# Reading a nanobody interface, one edit at a time

A cysteine flanked by serine and glycine sits at the heart of the site studied here, where small side chains leave the backbone within a binder's reach. It belongs to the target, an RlpA-like double-psi beta-barrel domain-containing protein from Hymenoscyphus.

The target sequence, possibly a single domain, is: MQFPECILATLALSLPLASAFSGKATFYEPNGLGSCGQQLTADSGTVALSRSHDGNCGRTVRVNLNGRSVTAKVADACSGCVSDGIDLTKSKFLELGGNTGTASLSVSWDFV

The binder is a nanobody that starts as: EVQLVESGGGLVQPGGSLRLSCVGSGRISGFYILGWYRQAPGQEPEFLARINGFDETKYADSVKGRFTISRDLAKSTVYLQMDYLKPEDTAVYYCNAFSGAYKENAWGQGTQVTVSS

Predicted starting complex, target first:
């Protein structure tokens, strides 16, 4: 790391990467109007967030598990999610390594 | 449930403009569908405009091109800009905030708009 770029790289270590969320990821199969106002399906590639993360419609999250990473668009509210829990449309949950017999996955995620 | 308060109504001449505001007591987030309705005496309520969490809008044909809905989530506020007002726009105007996920369907108390010479 060269002197001119050291400052920005060391400032980049500050807090942004340490702000990743950890929570349970579940799946659901929406069939109807989501809370952000668009029609959703199990294949929409979207995520529902808890009230702790409301107001983020249209943002993209990256979800990480065991070296796998998926992205999903925020398009719904999850009234049953606790804190940093998320509810992925089924297609994204499967892509992350879940299956229909999996109750939840412990993931890290953040906005990108 | 969020409580809504409309303001900005009043008396205006035909061809004039008004801007209505609706402030929420709690945080109005992108997980709400926000709208404006009106009701004239003896008439059924009329949908005017709505805006969703993606900033996608829909307008009733009777106001399209004259009315503009917008929001400022940082201020928990939704607006209705009304241009080229006509006497038939005279009504009580109501804002609405709906969330199926939160089981909320909040309405304001209304603000009177009167368009007359």

All structures and binding effects here are computed, and none is measured. Numbering runs sequentially along each chain rather than following an antibody scheme. Each mutant is made from, and compared with, the best design so far, called the parent.

## 1. F31I

Q: The binder's Phe31, in CDR1, lies against target Ser35, Cys36, Leu49, Asp54, Cys57, Val74, Asp76 and Ala77. Is the F31I mutant a better binder than the parent?

A: No, it is predicted to be poorer. Ile31 retains only target Ser35 and Ala77, although binder Tyr102 gains a hydrogen bond to target Asp54. A short, branched side chain probably cannot cover the surface that a flat ring spans.

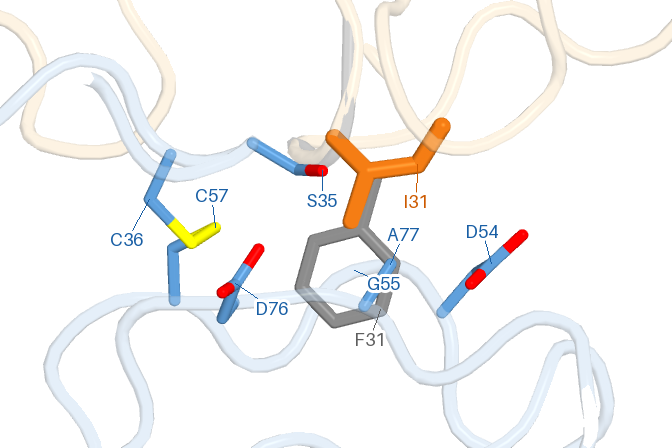
F31I, with the old side chain gray, the new one orange, and target residues including Ser35, Cys36 and Ala77 blue. These views use one predicted model apiece and draw its polar contacts as dashes; the discussion ignores those that don't recur across predictions.

## 2. S99N

Q: The binder's Ser99, in CDR3, has no lasting contact with the target. What happens to binding with S99N?

A: It is predicted to improve. Asn99 hydrogen-bonds to target Ser35, which binder Phe31 stops touching. The longer amide likely bridges a gap that serine cannot. S99N is carried forward.

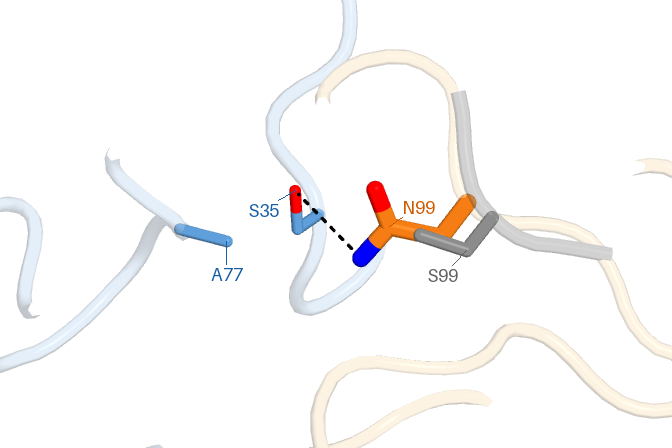
S99N beside target Ser35 and Ala77.

## 3. F98K

Q: The binder's Phe98, in CDR3, also lacks a stable target contact. Would F98K be a gain or a loss?

A: A large predicted loss. Lys98 finds no partner, and binder Phe31 loses target Leu49. These contacts hardly explain so large an effect; perhaps the ring supports the binder's loops.

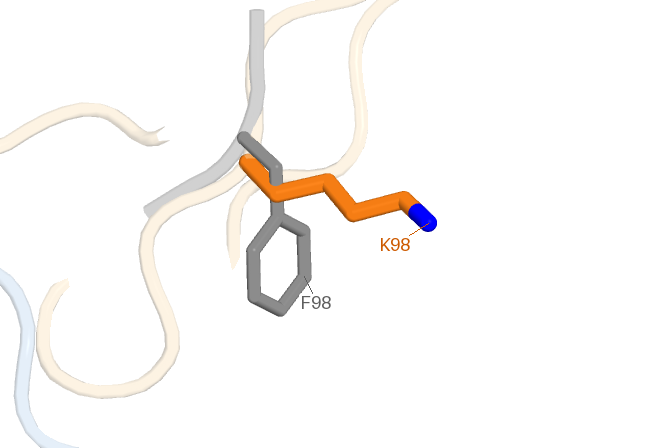
F98K, with no target residue near enough to draw.

## 4. G53Y

Q: The binder's Gly53, in CDR2, shares a backbone-to-backbone hydrogen bond with target Cys36. Is binding lost with G53Y?

A: Yes, predicted binding declines sharply. The mutant cannot be placed reliably on the target. Such a close backbone approach may leave no room for a ring.

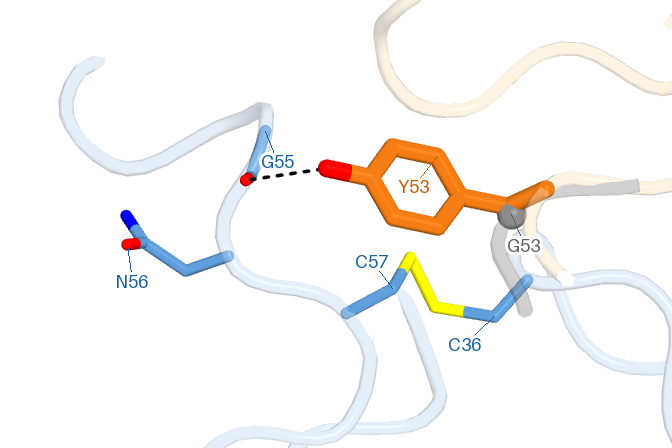
G53Y beside target Cys36, Gly55, Asn56 and Cys57.

## 5. F31L

Q: The binder's Phe31 now touches target Cys36, Leu49, Asp54, Cys57, Val74, Asp76 and Ala77. Plainly, does F31L help or harm?

A: It harms predicted binding. Leu31 keeps only target Asp54, Cys57 and Ala77. Hydrogen bonds from binder Asn99 to target Ser35 and binder Ala101 to target Ser79 also disappear. Like isoleucine, leucine is hydrophobic but apparently lacks the necessary breadth.

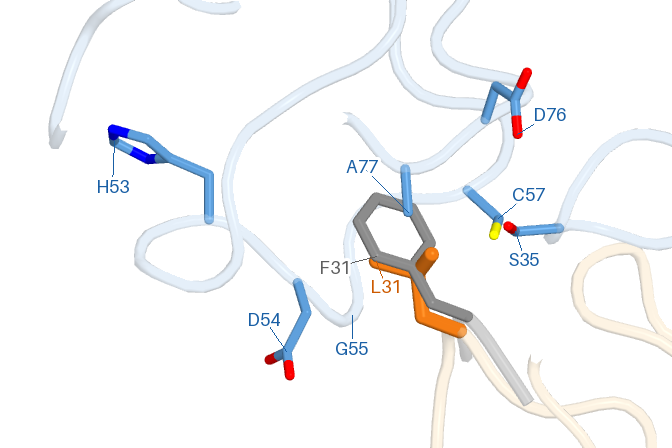
F31L among target residues including Asp54, Cys57 and Ala77.

## 6. S29K

Q: The binder's Ser29, in CDR1, rests against target Asp54. Does the S29K mutant bind better than the parent?

A: No, they are predicted to be on par, so the parent stays. Lys29 touches target Asp54 and Gly55, and the backbones of binder Gly30 and Phe31 hydrogen-bond to that aspartate. Lysine forms no salt bridge, which may explain why its charge adds little.

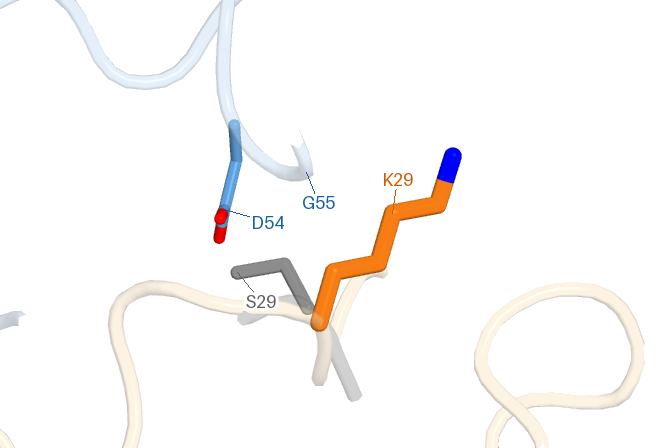
S29K beside target Asp54 and Gly55.

## 7. A101R

Q: The binder's Ala101, in CDR3, touches target Ala77 and hydrogen-bonds through its backbone to target Ser79. What happens with A101R?

A: Modelled binding improves. Arg101 lies along target Asp76 and Ala77, forming a salt bridge with the aspartate. Binder Tyr102 gains contact with target Ser79, while binder Asn52 loses a hydrogen bond to the backbone of target Gly37. Bringing a positive charge to an acidic spot probably drives the gain. A101R joins S99N in the parent.

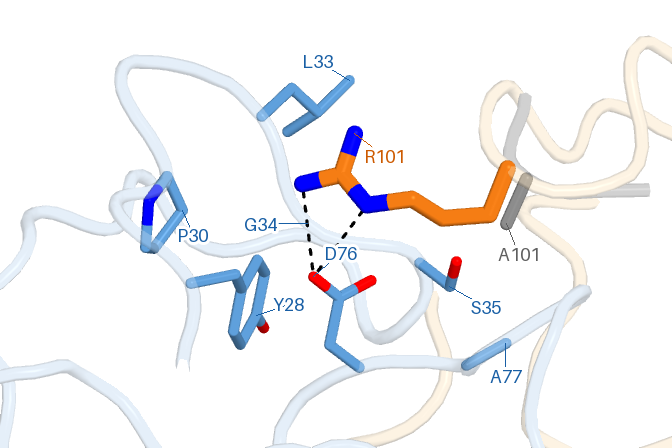
A101R among target residues including Tyr28, Leu33, Asp76 and Ala77.

## 8. N52G

Q: The binder's Asn52, in CDR2, sits against target Cys36 and Gly37. Would N52G be a gain or a loss?

A: A large computed loss. Gly52 only grazes target Cys36, and binder Glu56 loses its hydrogen bond to target Gln38, though binder Arg101 gains one to the backbone of target Ala77. Consecutive glycines may leave CDR2 too flexible.

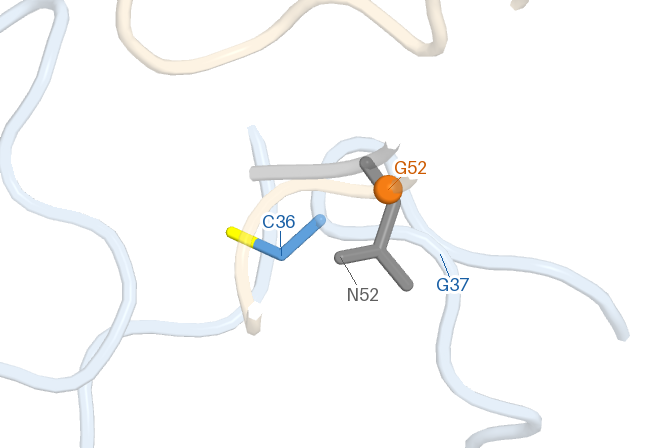
N52G beside target Cys36 and Gly37.

## 9. K58E

Q: The binder's Lys58, in CDR2, makes no sustained target contact. Is binding lost with K58E?

A: No, it is predicted to be preserved. Glu58 likewise has no target partner, so the charge reversal is probably too distant to matter. The edit is not kept.

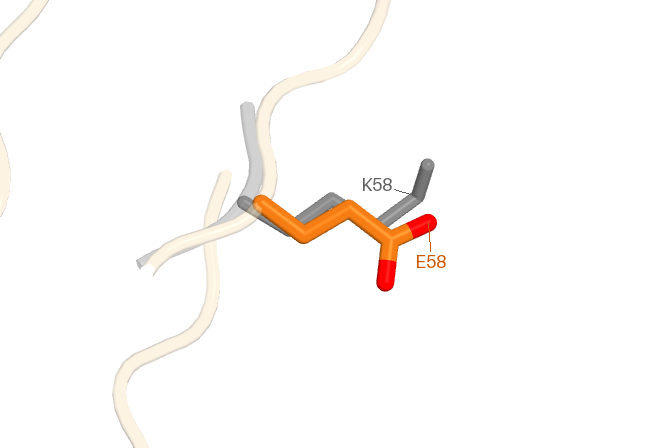
K58E, with no target residue close enough to show.

## 10. F54N

Q: The binder's Phe54, in CDR2, covers target Cys36, Gln38, Cys57, Gly58, Lys73 and Ala75. Does F54N help or harm?

A: It greatly harms predicted binding. No dependable bound arrangement emerges, so the new contacts are unknown. A small polar amide presumably cannot replace a ring over this cysteine- and alanine-lined patch.

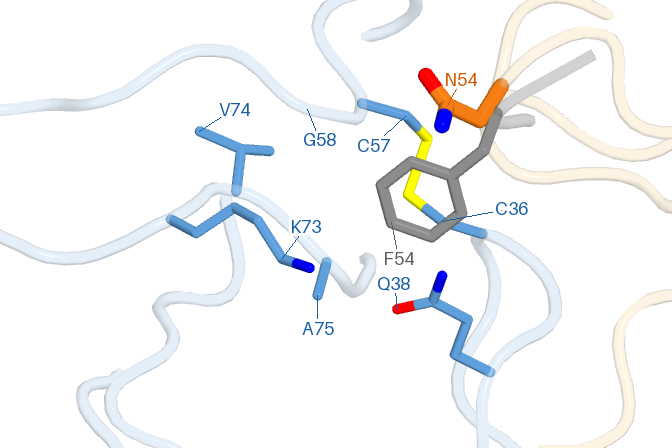
F54N laid onto the parent's pose, near target Cys36, Gln38, Cys57, Lys73 and Ala75.

## 11. Y32P

Q: The binder's Tyr32, in CDR1, just brushes target Ser35 and Arg51. Is the Y32P mutant a better binder than the parent?

A: No, the prediction puts them level. Pro32 meets target Ser35, Cys36 and Cys57, and new hydrogen bonds link binder Ser29 and Asn52 to the target's backbone. However, binder Phe31 loses target Cys36, Leu49 and Asp54. Gains and losses may cancel, and the parent stays.

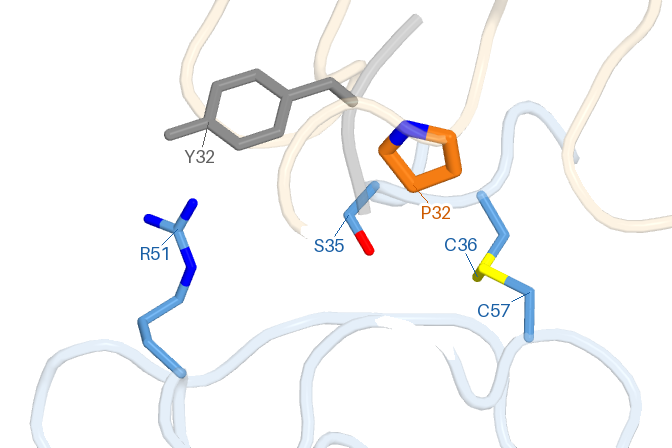
Y32P beside target Ser35, Cys36, Arg51 and Cys57.

## 12. Y32F

Q: What happens if Y32F removes the hydroxyl from binder Tyr32, which lightly touches target Ser35 and Arg51?

A: Very little; predicted binding is roughly unchanged. Phe32 still skims target Ser35, suggesting that the hydroxyl contributes little. The parent keeps its tyrosine.

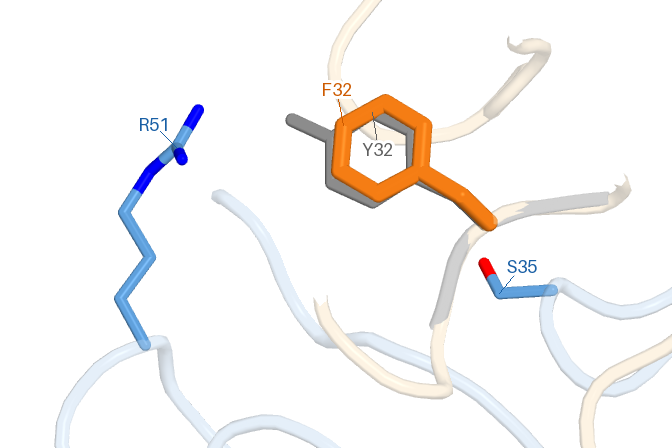
Y32F beside target Ser35 and Arg51.

## 13. F31L

Q: In the S99N+A101R parent, binder Phe31 touches the same target residues as at the start. Would F31L be a gain or a loss here?

A: A predicted loss. Leu31 reaches only target Asp54 and Ala77. The ring's broad coverage seems to matter even with the arginine in CDR3.

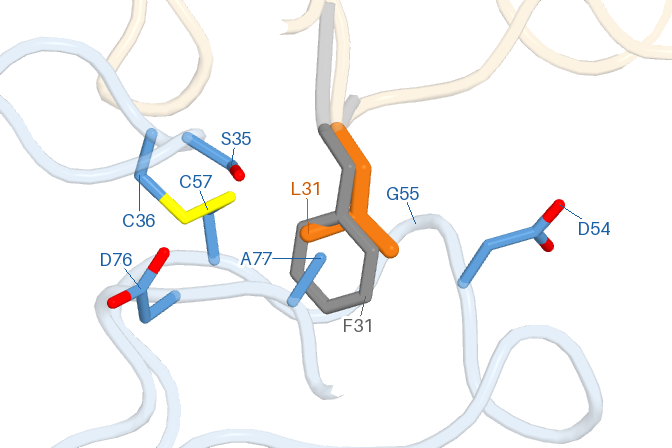
F31L among target residues including Cys36, Asp54 and Ala77.

## 14. R101L

Q: The binder's Arg101 touches target Ala77 and pairs with target Asp76. Is binding lost with R101L?

A: Yes, computed binding declines. Leu101 settles against target Ala77, Cys78 and Ser79. Binder Phe31, Ile33 and Tyr102 give up some contact, while binder Tyr32 gains a hydrogen bond to target Arg51. With both alanine and leucine trailing arginine, nonpolar contact seems a poor substitute for the salt bridge.

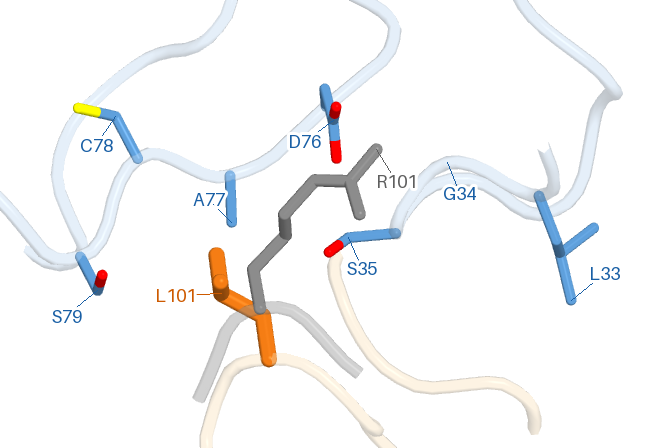
R101L among target residues including Asp76, Ala77, Cys78 and Ser79.

## 15. S29L

Q: The binder's Ser29 still rests against target Asp54. Put plainly, does S29L help or harm?

A: It helps predicted binding. Leu29 itself scarcely reaches target Asp54, but binder Ile28 and Phe31 now meet target Arg51, and the backbone of binder Gly30 hydrogen-bonds to the aspartate. Binder Phe31 loses target Leu49 and Val74, and binder Asn52 loses target Cys36.

Leucine may work by resettling CDR1. S29K gains the same hydrogen bond without predicted benefit, so that bond alone is an unlikely explanation. S29L is carried forward.

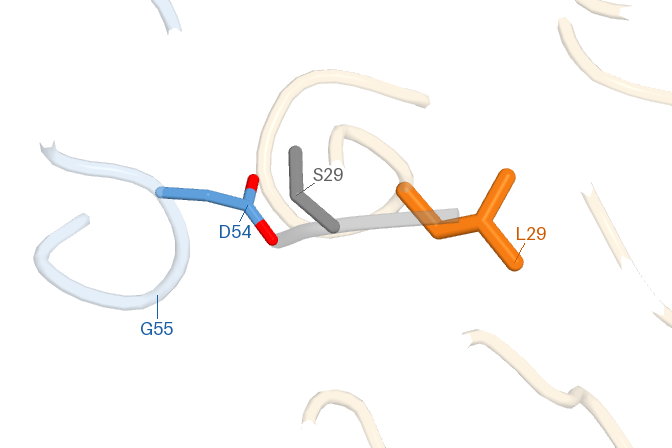
S29L beside target Asp54 and Gly55.

## 16. G53M

Q: The binder's Gly53 retains its backbone hydrogen bond with target Cys36. Does the G53M mutant bind better than the parent?

A: No, it is predicted to be far poorer. Its placement on the target is uncertain. Flexible methionine fares like tyrosine, suggesting that this position needs glycine's small size or backbone freedom.

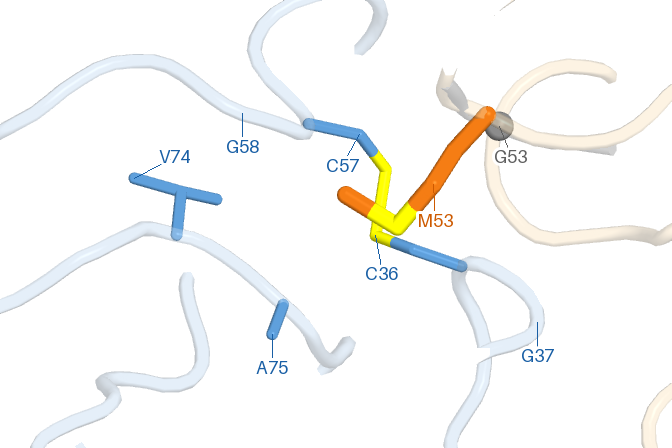
G53M among target residues including Cys36, Gly37 and Cys57.

## What this target wants

The best design overall is S29L+S99N+A101R. It is predicted to bind far better than the start, with a confidently modelled interface.

Its sequence is: EVQLVESGGGLVQPGGSLRLSCVGSGRILGFYILGWYRQAPGQEPEFLARINGFDETKYADSVKGRFTISRDLAKSTVYLQMDYLKPEDTAVYYCNAFNGRYKENAWGQGTQVTVSS

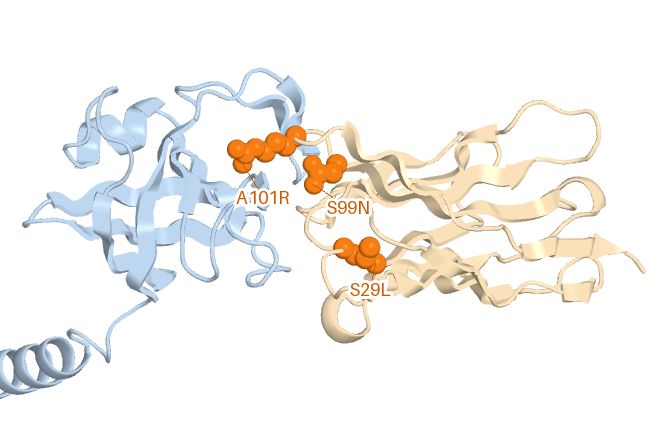
The final complex, with the target pale blue, the binder pale orange, and the side chains changed by S29L+S99N+A101R as orange spheres.

The predictions favor broad aromatic rings at binder positions 31 and 54, both lying against target Cys36 and Cys57. They also favor binder Gly53 for its backbone hydrogen bond to target Cys36, with binder Asn52 perhaps steadying the loop.

In CDR3, they favor polar side chains with reach. Binder Asn99 hydrogen-bonds to target Ser35. In the final model, binder Arg101 lies against target Tyr28 and Asp76, hydrogen-bonds to the backbones of target Leu33 and Ala77, and makes its salt bridge with target Asp87. Binder Tyr102 meets target Ser79 and binder Glu104 pairs with target Arg51, though neither is tested by an edit.

Elsewhere on the binder, leucine is favored at 29, probably indirectly, while positions 32 and 58 tolerate the edits tried. The predictions argue against replacing the rings at 31 and 54 with smaller side chains, adding bulk at 53, removing the side chain at 52, removing the charge at 101, or putting lysine in place of binder Phe98, which touches target Leu33 in the final model.